A TumE family protein and the small binder that covers its tryptophan-lined face

The target is a toxin-antitoxin system TumE family protein from Gammaproteobacteria, or one domain of it. The surface covered here joins two helices and a strand. One helix offers G6, N9, E12 and M13; the strand runs from W16 to Q20; the other helix offers A101, I104, E105 and W108. The face is largely greasy, with W16, I18, I104 and W108 prominent, but the acids E12 and E105 sit among these residues.

Target: MNPDQGMENLLEMNGWIIQQERGYWVRLEAWRVEPSEHIPHGIRYNLTLHDHHNQRLMGFDNAHVPKAGRKRGYKGRIVEYDHQHTDMNCKGEPYCFESPAQLIEDFWTAVDDCLKKHGVIG

The binder has 70 residues: a helix, then four strands. Strands 1 to 3 lay mostly greasy side chains on the target, while strand 4 pairs backbone to backbone with the target's I17.

Starting binder: MTKEELIEKGKEKFRELYEEIKRNGGFLLFREGDIKFFFLILKDGVIIIVRREDESNALFEVVPLKEVLQ

Co-folded model of the target and the binder:
């Protein structure tokens, strides 16, 4: 896949809501931003899973800057710092963005795991 | 068109576009009329998402490749 085509596919899904079993649901958000050291590919994204009370259970996003990134990361390493959230009280964990297709596959794997953990699917 | 019919249409489109989807790295968004189809080939399955242009809600199915390609 052409990398530009994968990014356009991701952007096209912005605002999609995807129903899951038992009133759980997924929201996909993606939009263009000015490329920067934090987001060199120029795409902000926020992919989230919610329960039937509209509580966020987990999500993948790249809205957070690592604590050391502005002082150390810009000089010591090039970082796009993506966060994965895997339950209601999850702390953000680093996620390395590789491609739009890999992002979507990883997100749905995490959704599937979360739904199984909550007894929503088998 | 019913929810079931839309999903079946998505499966039919996946079969029609299978070679093109593979050429695009297993990831293709395709539009036909007012319907958008999203396909992502997984190891043993395919994610099929179908959405009407004027709606934000999409229909979703994960189908085993063996079943959808029969």

All structures and outcomes here are computed by a structure prediction model, not measured, and real binding may differ. Each step alters the best design so far, and its swaps are kept only if the result is predicted to be better.

1. The first step makes two swaps: R to M at position 23, in helix 1, and K to E at position 36, in strand 2. Predicted binding is unchanged, and the starting design stands. R23 only grazes the target's M1, as does M23. K36 pairs its positive charge with the target's E12 and lies against W16; E36 keeps the tryptophan but sets negative beside negative. That should cost something, and the contacts do not show why the model sees no loss.

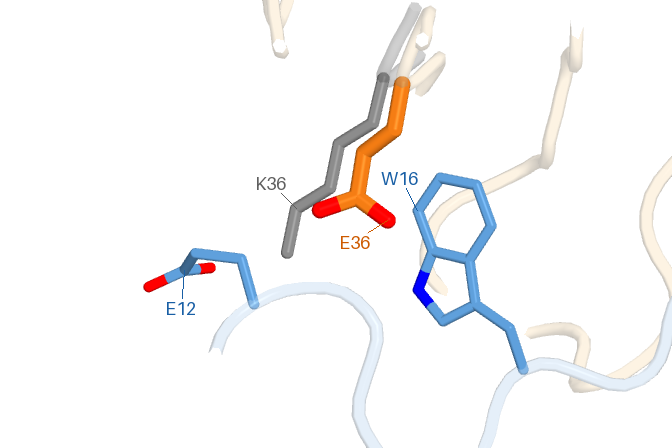
K to E at position 36, with the old side chain in gray, the new one in orange and the target's E12 and W16 in blue. Dashes in these pictures mark polar contacts in a single prediction; a bond that most other predictions lack is treated as absent in the text.

2. This step swaps F to N at position 60, in strand 4. The new design is more likely to bind, by the model, and becomes the best design so far. F60 rests on the target's I18 and W108; N60 still touches both and adds a hydrogen bond to Q20. Nearby, the binder's A58 gains a backbone pairing with Q19, while S56 loses its own with I17. A polar side chain probably suits this spot because it can bond to Q20 without giving up the greasy neighbors.

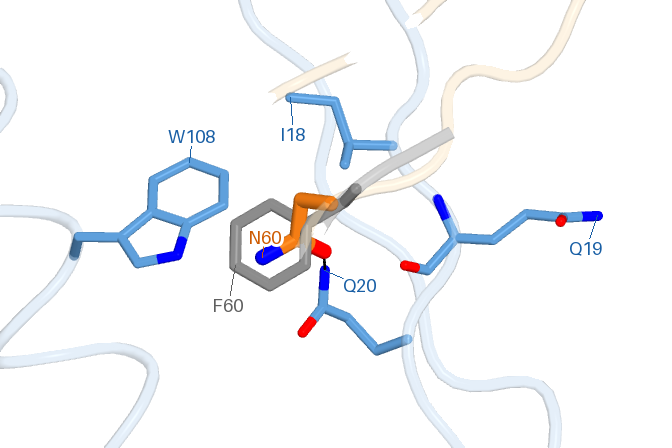
F to N at position 60, near the target's I18, Q19, Q20 and W108.

3. Two swaps come together: F to L at position 27, in strand 1, and N to H at position 57, in strand 4. The pair is expected to hurt, so F27 and N57 remain. F27 touches the target's G6, N9 and A101, and L27 keeps only the last two. H57 holds N57's contact with Q19 and adds I17. These modest shifts do not settle which swap is to blame.

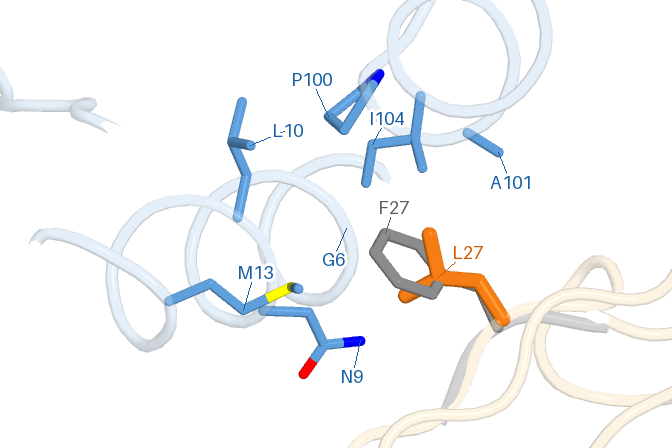
F to L at position 27, among target residues that include G6, N9, P100 and A101.

4. Here N becomes Y at position 57 in strand 4, with nothing else altered. Predicted affinity decreases sharply, and N57 is retained. The asparagine lies against the target's Q19; the tyrosine finds no lasting contact in the model. Its bulky ring is perhaps hard to place in this version of the binder.

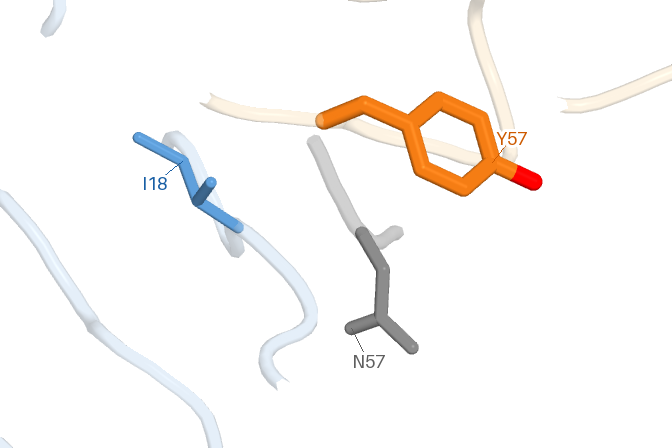
N to Y at position 57 near the target's I18, with the old binder laid onto the new pose.

5. Both swaps in this step trade one greasy side chain for another: L to F at position 40, in strand 2, and I to L at position 49, in strand 3. The result scores far below the best design so far, which is unchanged. L40 nestles against the target's A101, I104 and E105, and I49 against W16, I18 and W108. The model settles on no reliable placement for the new pair. Since both stay greasy, shape is the likelier problem, though either swap could be the cause.

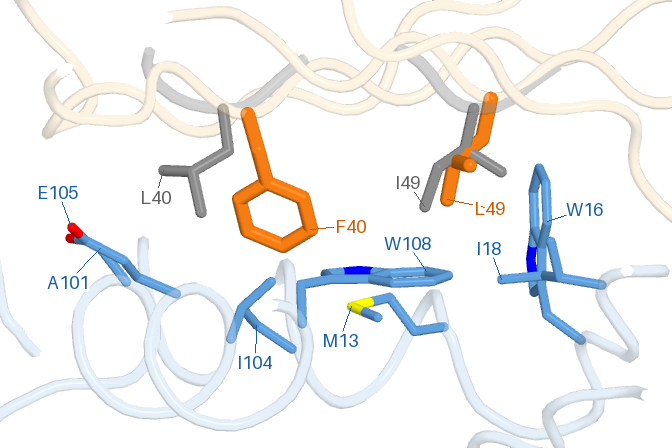
L to F at position 40 and I to L at position 49, with the target's W16, I18, I104 and W108 among the residues drawn.

6. The swaps are R to G at position 31, in strand 1, and S to L at position 56, in a loop. Predicted binding stays level, and neither is adopted. Position 31 has no lasting contact with the target before or after, and position 56 only brushes I17 in both versions. Side chains that do so little at the interface can plausibly change at little cost.

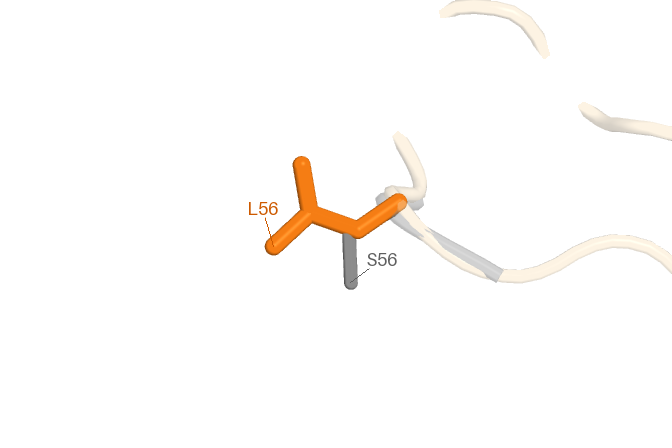
S to L at position 56, where no target residue is close enough to be drawn.

7. Position 27 in strand 1 goes from F to V, and position 59 in strand 4 from L to S. Together they are much less likely to bind, by the model, and are dropped. F27 covers the target's G6, N9 and A101, while L59 lies on Q19. No trustworthy arrangement replaces these contacts. Both new side chains are smaller, which may leave the surface poorly covered, but the two effects cannot be separated.

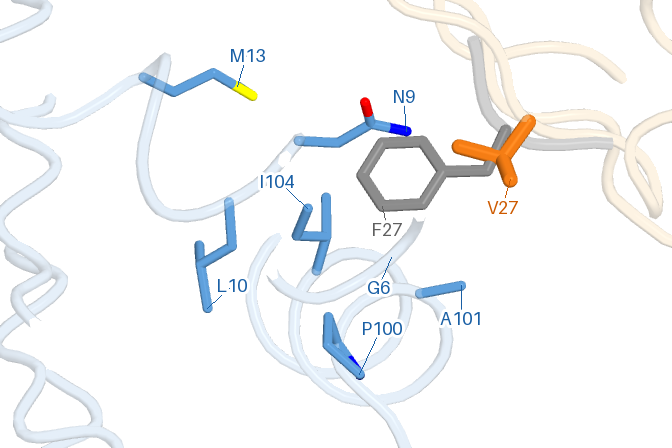
F to V at position 27, among target residues that include G6, N9, P100 and A101.

8. A single swap puts Y in place of L at position 40, in strand 2. It is expected to hurt badly, and L40 stays. The leucine sits against the target's A101, I104 and E105; the model gives no dependable position for the tyrosine. A large ring probably fits poorly where the leucine sits, which would also agree with the phenylalanine tried there in step 5.

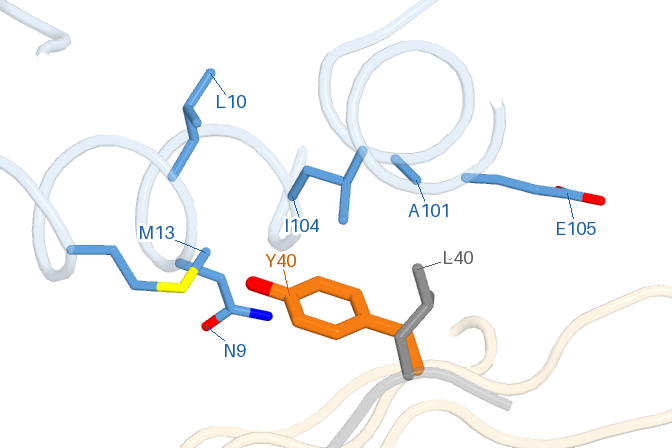
L to Y at position 40, near the target's M13, A101, I104 and E105.

9. This step swaps F to W at position 27, in strand 1, and L to D at position 59, in strand 4. Predicted binding is reduced, and the best design so far keeps F27 and L59. W27 holds all of F27's contacts and adds the target's P100, whereas D59 only skims I18 and Q19. Elsewhere the binder's F38 loses I104 and L40 loses A101. A negative charge beside I18 may be unwelcome, but the tryptophan could share the blame.

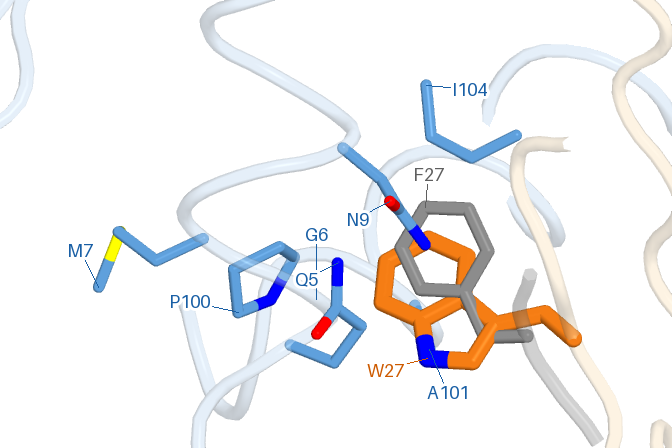
F to W at position 27, among target residues that include G6, N9, P100 and A101.

10. F becomes Y at position 38, in strand 2, and L becomes F at position 59, in strand 4. The pair scores below the best design so far and is not kept. F38 presses on the target's M13 and I104; Y38 keeps M13 but exchanges I104 for N9. F59 has a looser hold than L59 on Q19. The tyrosine's added hydroxyl may sit poorly among greasy neighbors, though the swap at 59 clouds the reading.

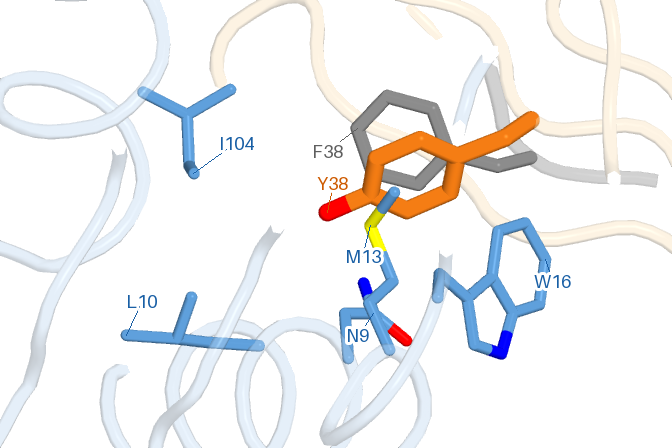
F to Y at position 38, with the target's N9, M13, W16 and I104 among the residues drawn.

11. The lone swap is R to H at position 31, in strand 1. The model sees no real difference, and R31 remains. Neither side chain makes a lasting contact with the target, although the binder's L29 now reaches N9. As with the glycine of step 6, a position that does not engage the target has little to lose.

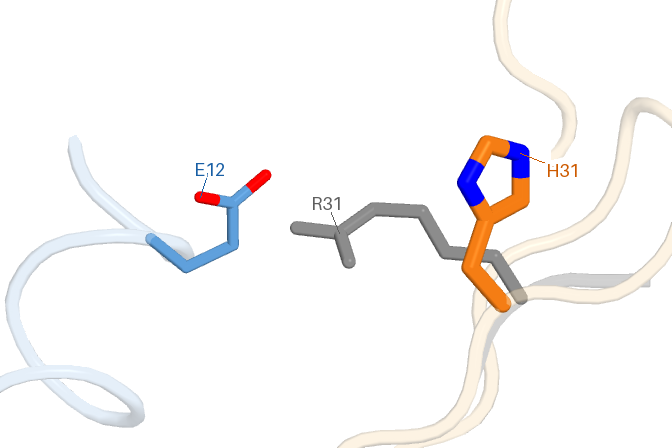
R to H at position 31, near the target's E12.

12. At position 59, in strand 4, L gives way to T. Predicted affinity holds steady, and the leucine is retained. L59 rests on the target's Q19, while T59 just grazes I18. Away from the swap, the binder's K3 forms a salt bridge with E21. Tested alone, the change suggests that L59's greasy contact is worth little here.

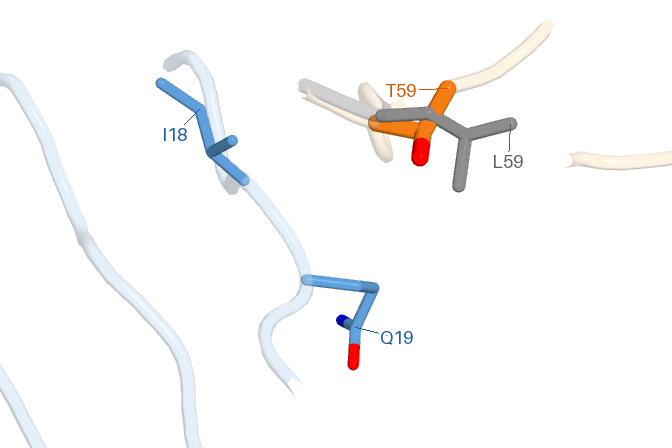
L to T at position 59, near the target's I18 and Q19.

13. Two arginines are replaced: R31, in strand 1, by Y, and R51, in strand 3, by T. The double swap is less likely to bind, by the model, so both arginines stay. Y31 gains contact and a hydrogen bond with the target's E12, but the binder's K36 loses its salt bridge to that same acid. R51 lies along W16, and T51 does not reach it, probably because it is too short. Which loss matters more is unclear.

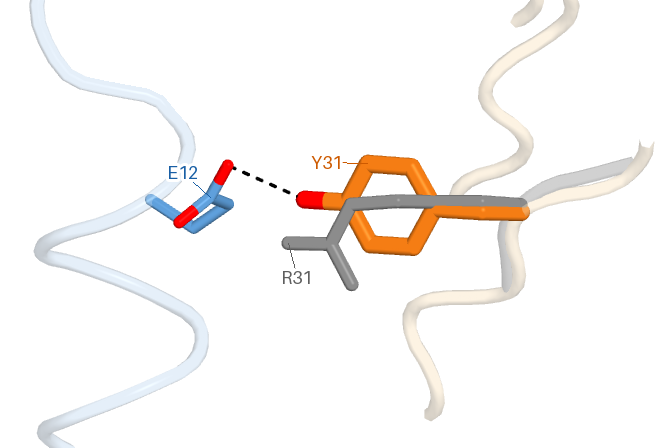
R to Y at position 31, near the target's E12.

14. Here F turns to Y at position 38, in strand 2, and A to S at position 58, in strand 4. Predicted binding is strongly reduced, and the swaps are discarded. F38 sits on the target's M13 and I104; A58 touches I18, and its backbone pairs with I17 and Q19. The model finds no convincing placement for either new residue. Each swap adds a hydroxyl near greasy neighbors, a possible reason, but their shares cannot be told apart.

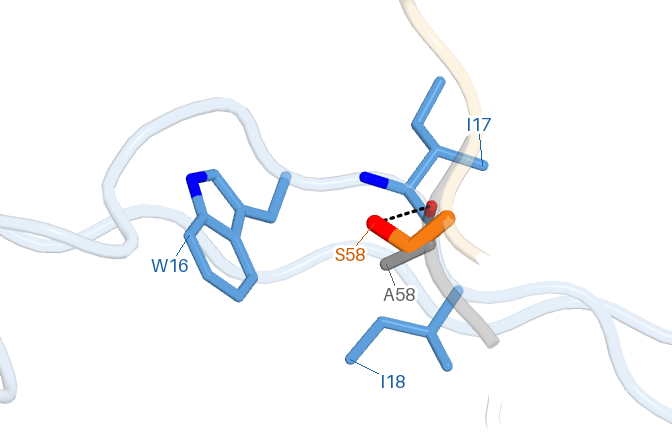
A to S at position 58, near the target's W16, I17 and I18.

15. In strand 3, I is swapped for N at position 47 and R for Y at position 51. The outcome falls far below the best design so far, which carries on unaltered. I47 lies against the target's W108 and R51 against W16, and neither replacement is placed with any certainty. A polar asparagine is a poor match for the greasy face of W108, so it may contribute, as may the loss of the arginine.

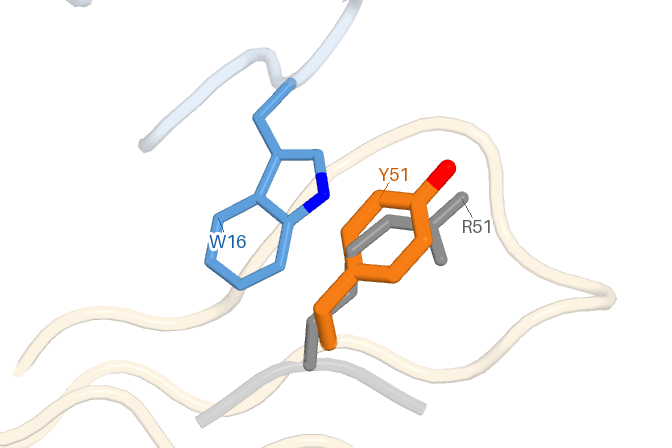
R to Y at position 51, near the target's W16.

16. Only position 51 in strand 3 changes, from R to W. The swap is expected to hurt a great deal, and R51 is kept. The arginine rests on the target's W16; the tryptophan has no reliable pose from which to read contacts. It is bulky and uncharged, and losing the positive charge beside W16 may be part of the cost.

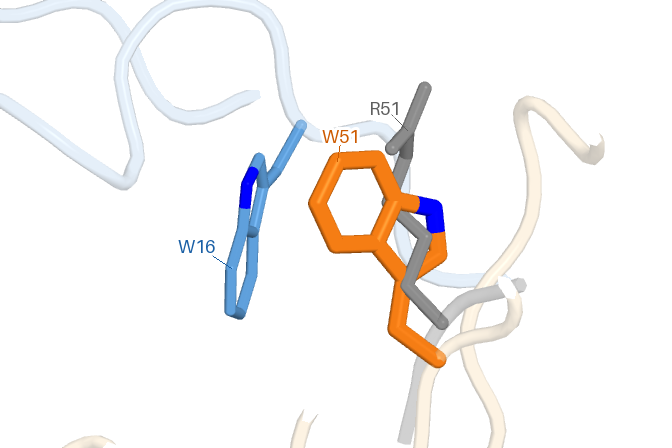
R to W at position 51, near the target's W16.

17. The swaps are I to V at position 21, in helix 1, and R to K at position 51, in strand 3. Predicted binding is improved, and both are carried forward in a new best design so far. Position 21 has no lasting contact with the target in either version. K51 lies against W16 just as R51 does, and keeps the positive charge. The contacts do not explain the gain, nor which swap brings it.

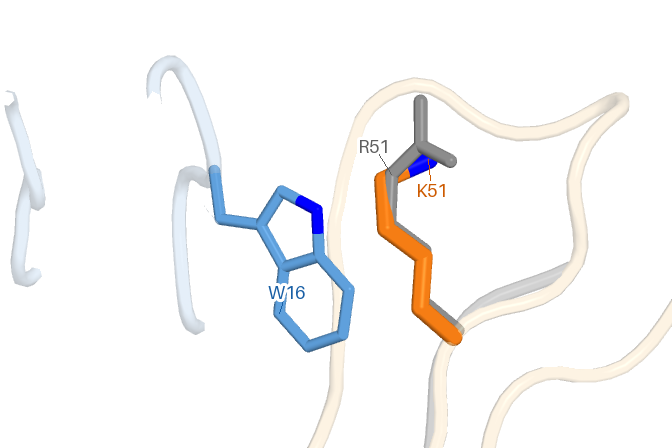
R to K at position 51, near the target's W16.

18. F is swapped for Q at position 27, in strand 1. Predicted affinity increases by a large margin, and Q27 enters the best design so far. F27 covers the target's G6, N9, P100 and A101, with its backbone bonded to N9. Q27 instead touches M1, A101 and I104, and its side chain hydrogen-bonds to the backbone of A101. Around it, the binder's R31 forms a salt bridge with E12, and L40 moves from A101 and I104 to W108. The new polar bond and charge pair plausibly outweigh the lost greasy contacts.

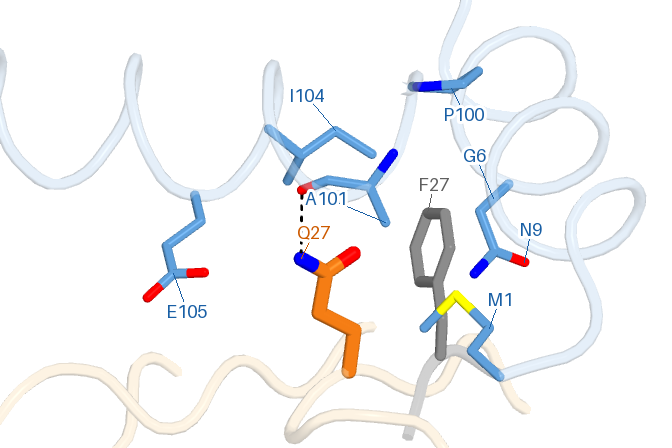
F to Q at position 27, with the target's M1, N9, A101 and I104 among the residues drawn.

19. N to Y at position 57, in strand 4, is tried again, now on a binder carrying V21, Q27 and K51. This time predicted binding is essentially unchanged, and N57 stays. N57 rests on the target's Q19, and Y57 lies against both I17 and Q19. In step 4 the same tyrosine found no lasting contact, so its effect depends on the rest of the binder.

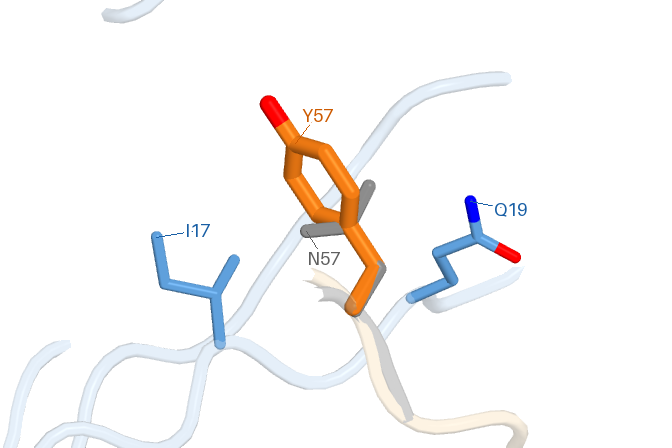
N to Y at position 57, near the target's I17 and Q19.

The overall best is the design from step 18, which carries V21, Q27, K51 and N60 and is far more likely to bind than the starting design, by the model.

Final binder: MTKEELIEKGKEKFRELYEEVKRNGGQLLFREGDIKFFFLILKDGVIIIVKREDESNALNEVVPLKEVLQ

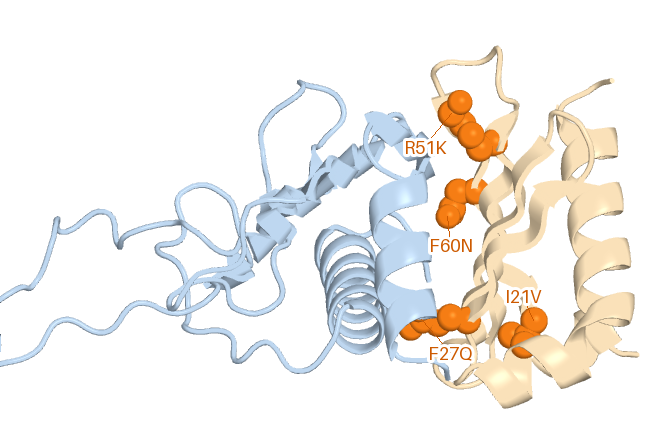
The whole final complex, with the target in pale blue, the binder in pale orange and the side chains that differ from the start as orange spheres.

What this target wants from a binder, as far as the predictions show, is a greasy core with polar and charged contacts placed around it. In the core, positions 38, 40, 47 and 49 face the target's M13, W16, I18, I104 and W108. The predictions favor keeping F38, L40, I47 and I49. Rings at 40 do badly, clearly so for tyrosine alone; the evidence at 38, 47 and 49 comes only from paired swaps.

Position 27 favors glutamine, which can bond to the backbone of A101. Leucine, valine and tryptophan fare worse there, though always beside a second swap. Position 60 favors asparagine, within reach of Q20.

Charge matters too. Position 51, over W16, favors a long, positively charged side chain; tryptophan is strongly disfavored, and tyrosine and threonine fail in company. In the final design R31 and K36 both pair with E12, and K43 pairs with D112 and D113. Positive charge is therefore a sensible choice near these acids, although K36 to E, paired with another swap, showed no predicted loss early on.

In strand 4, A58 pairs its backbone with I17 and Q19 and is best left alone, with the doubt that serine was tried only alongside another swap. Position 59 tolerates threonine. Position 57 shows that a verdict can change with the surrounding design, so a rejected swap may deserve a second look once the binder has changed.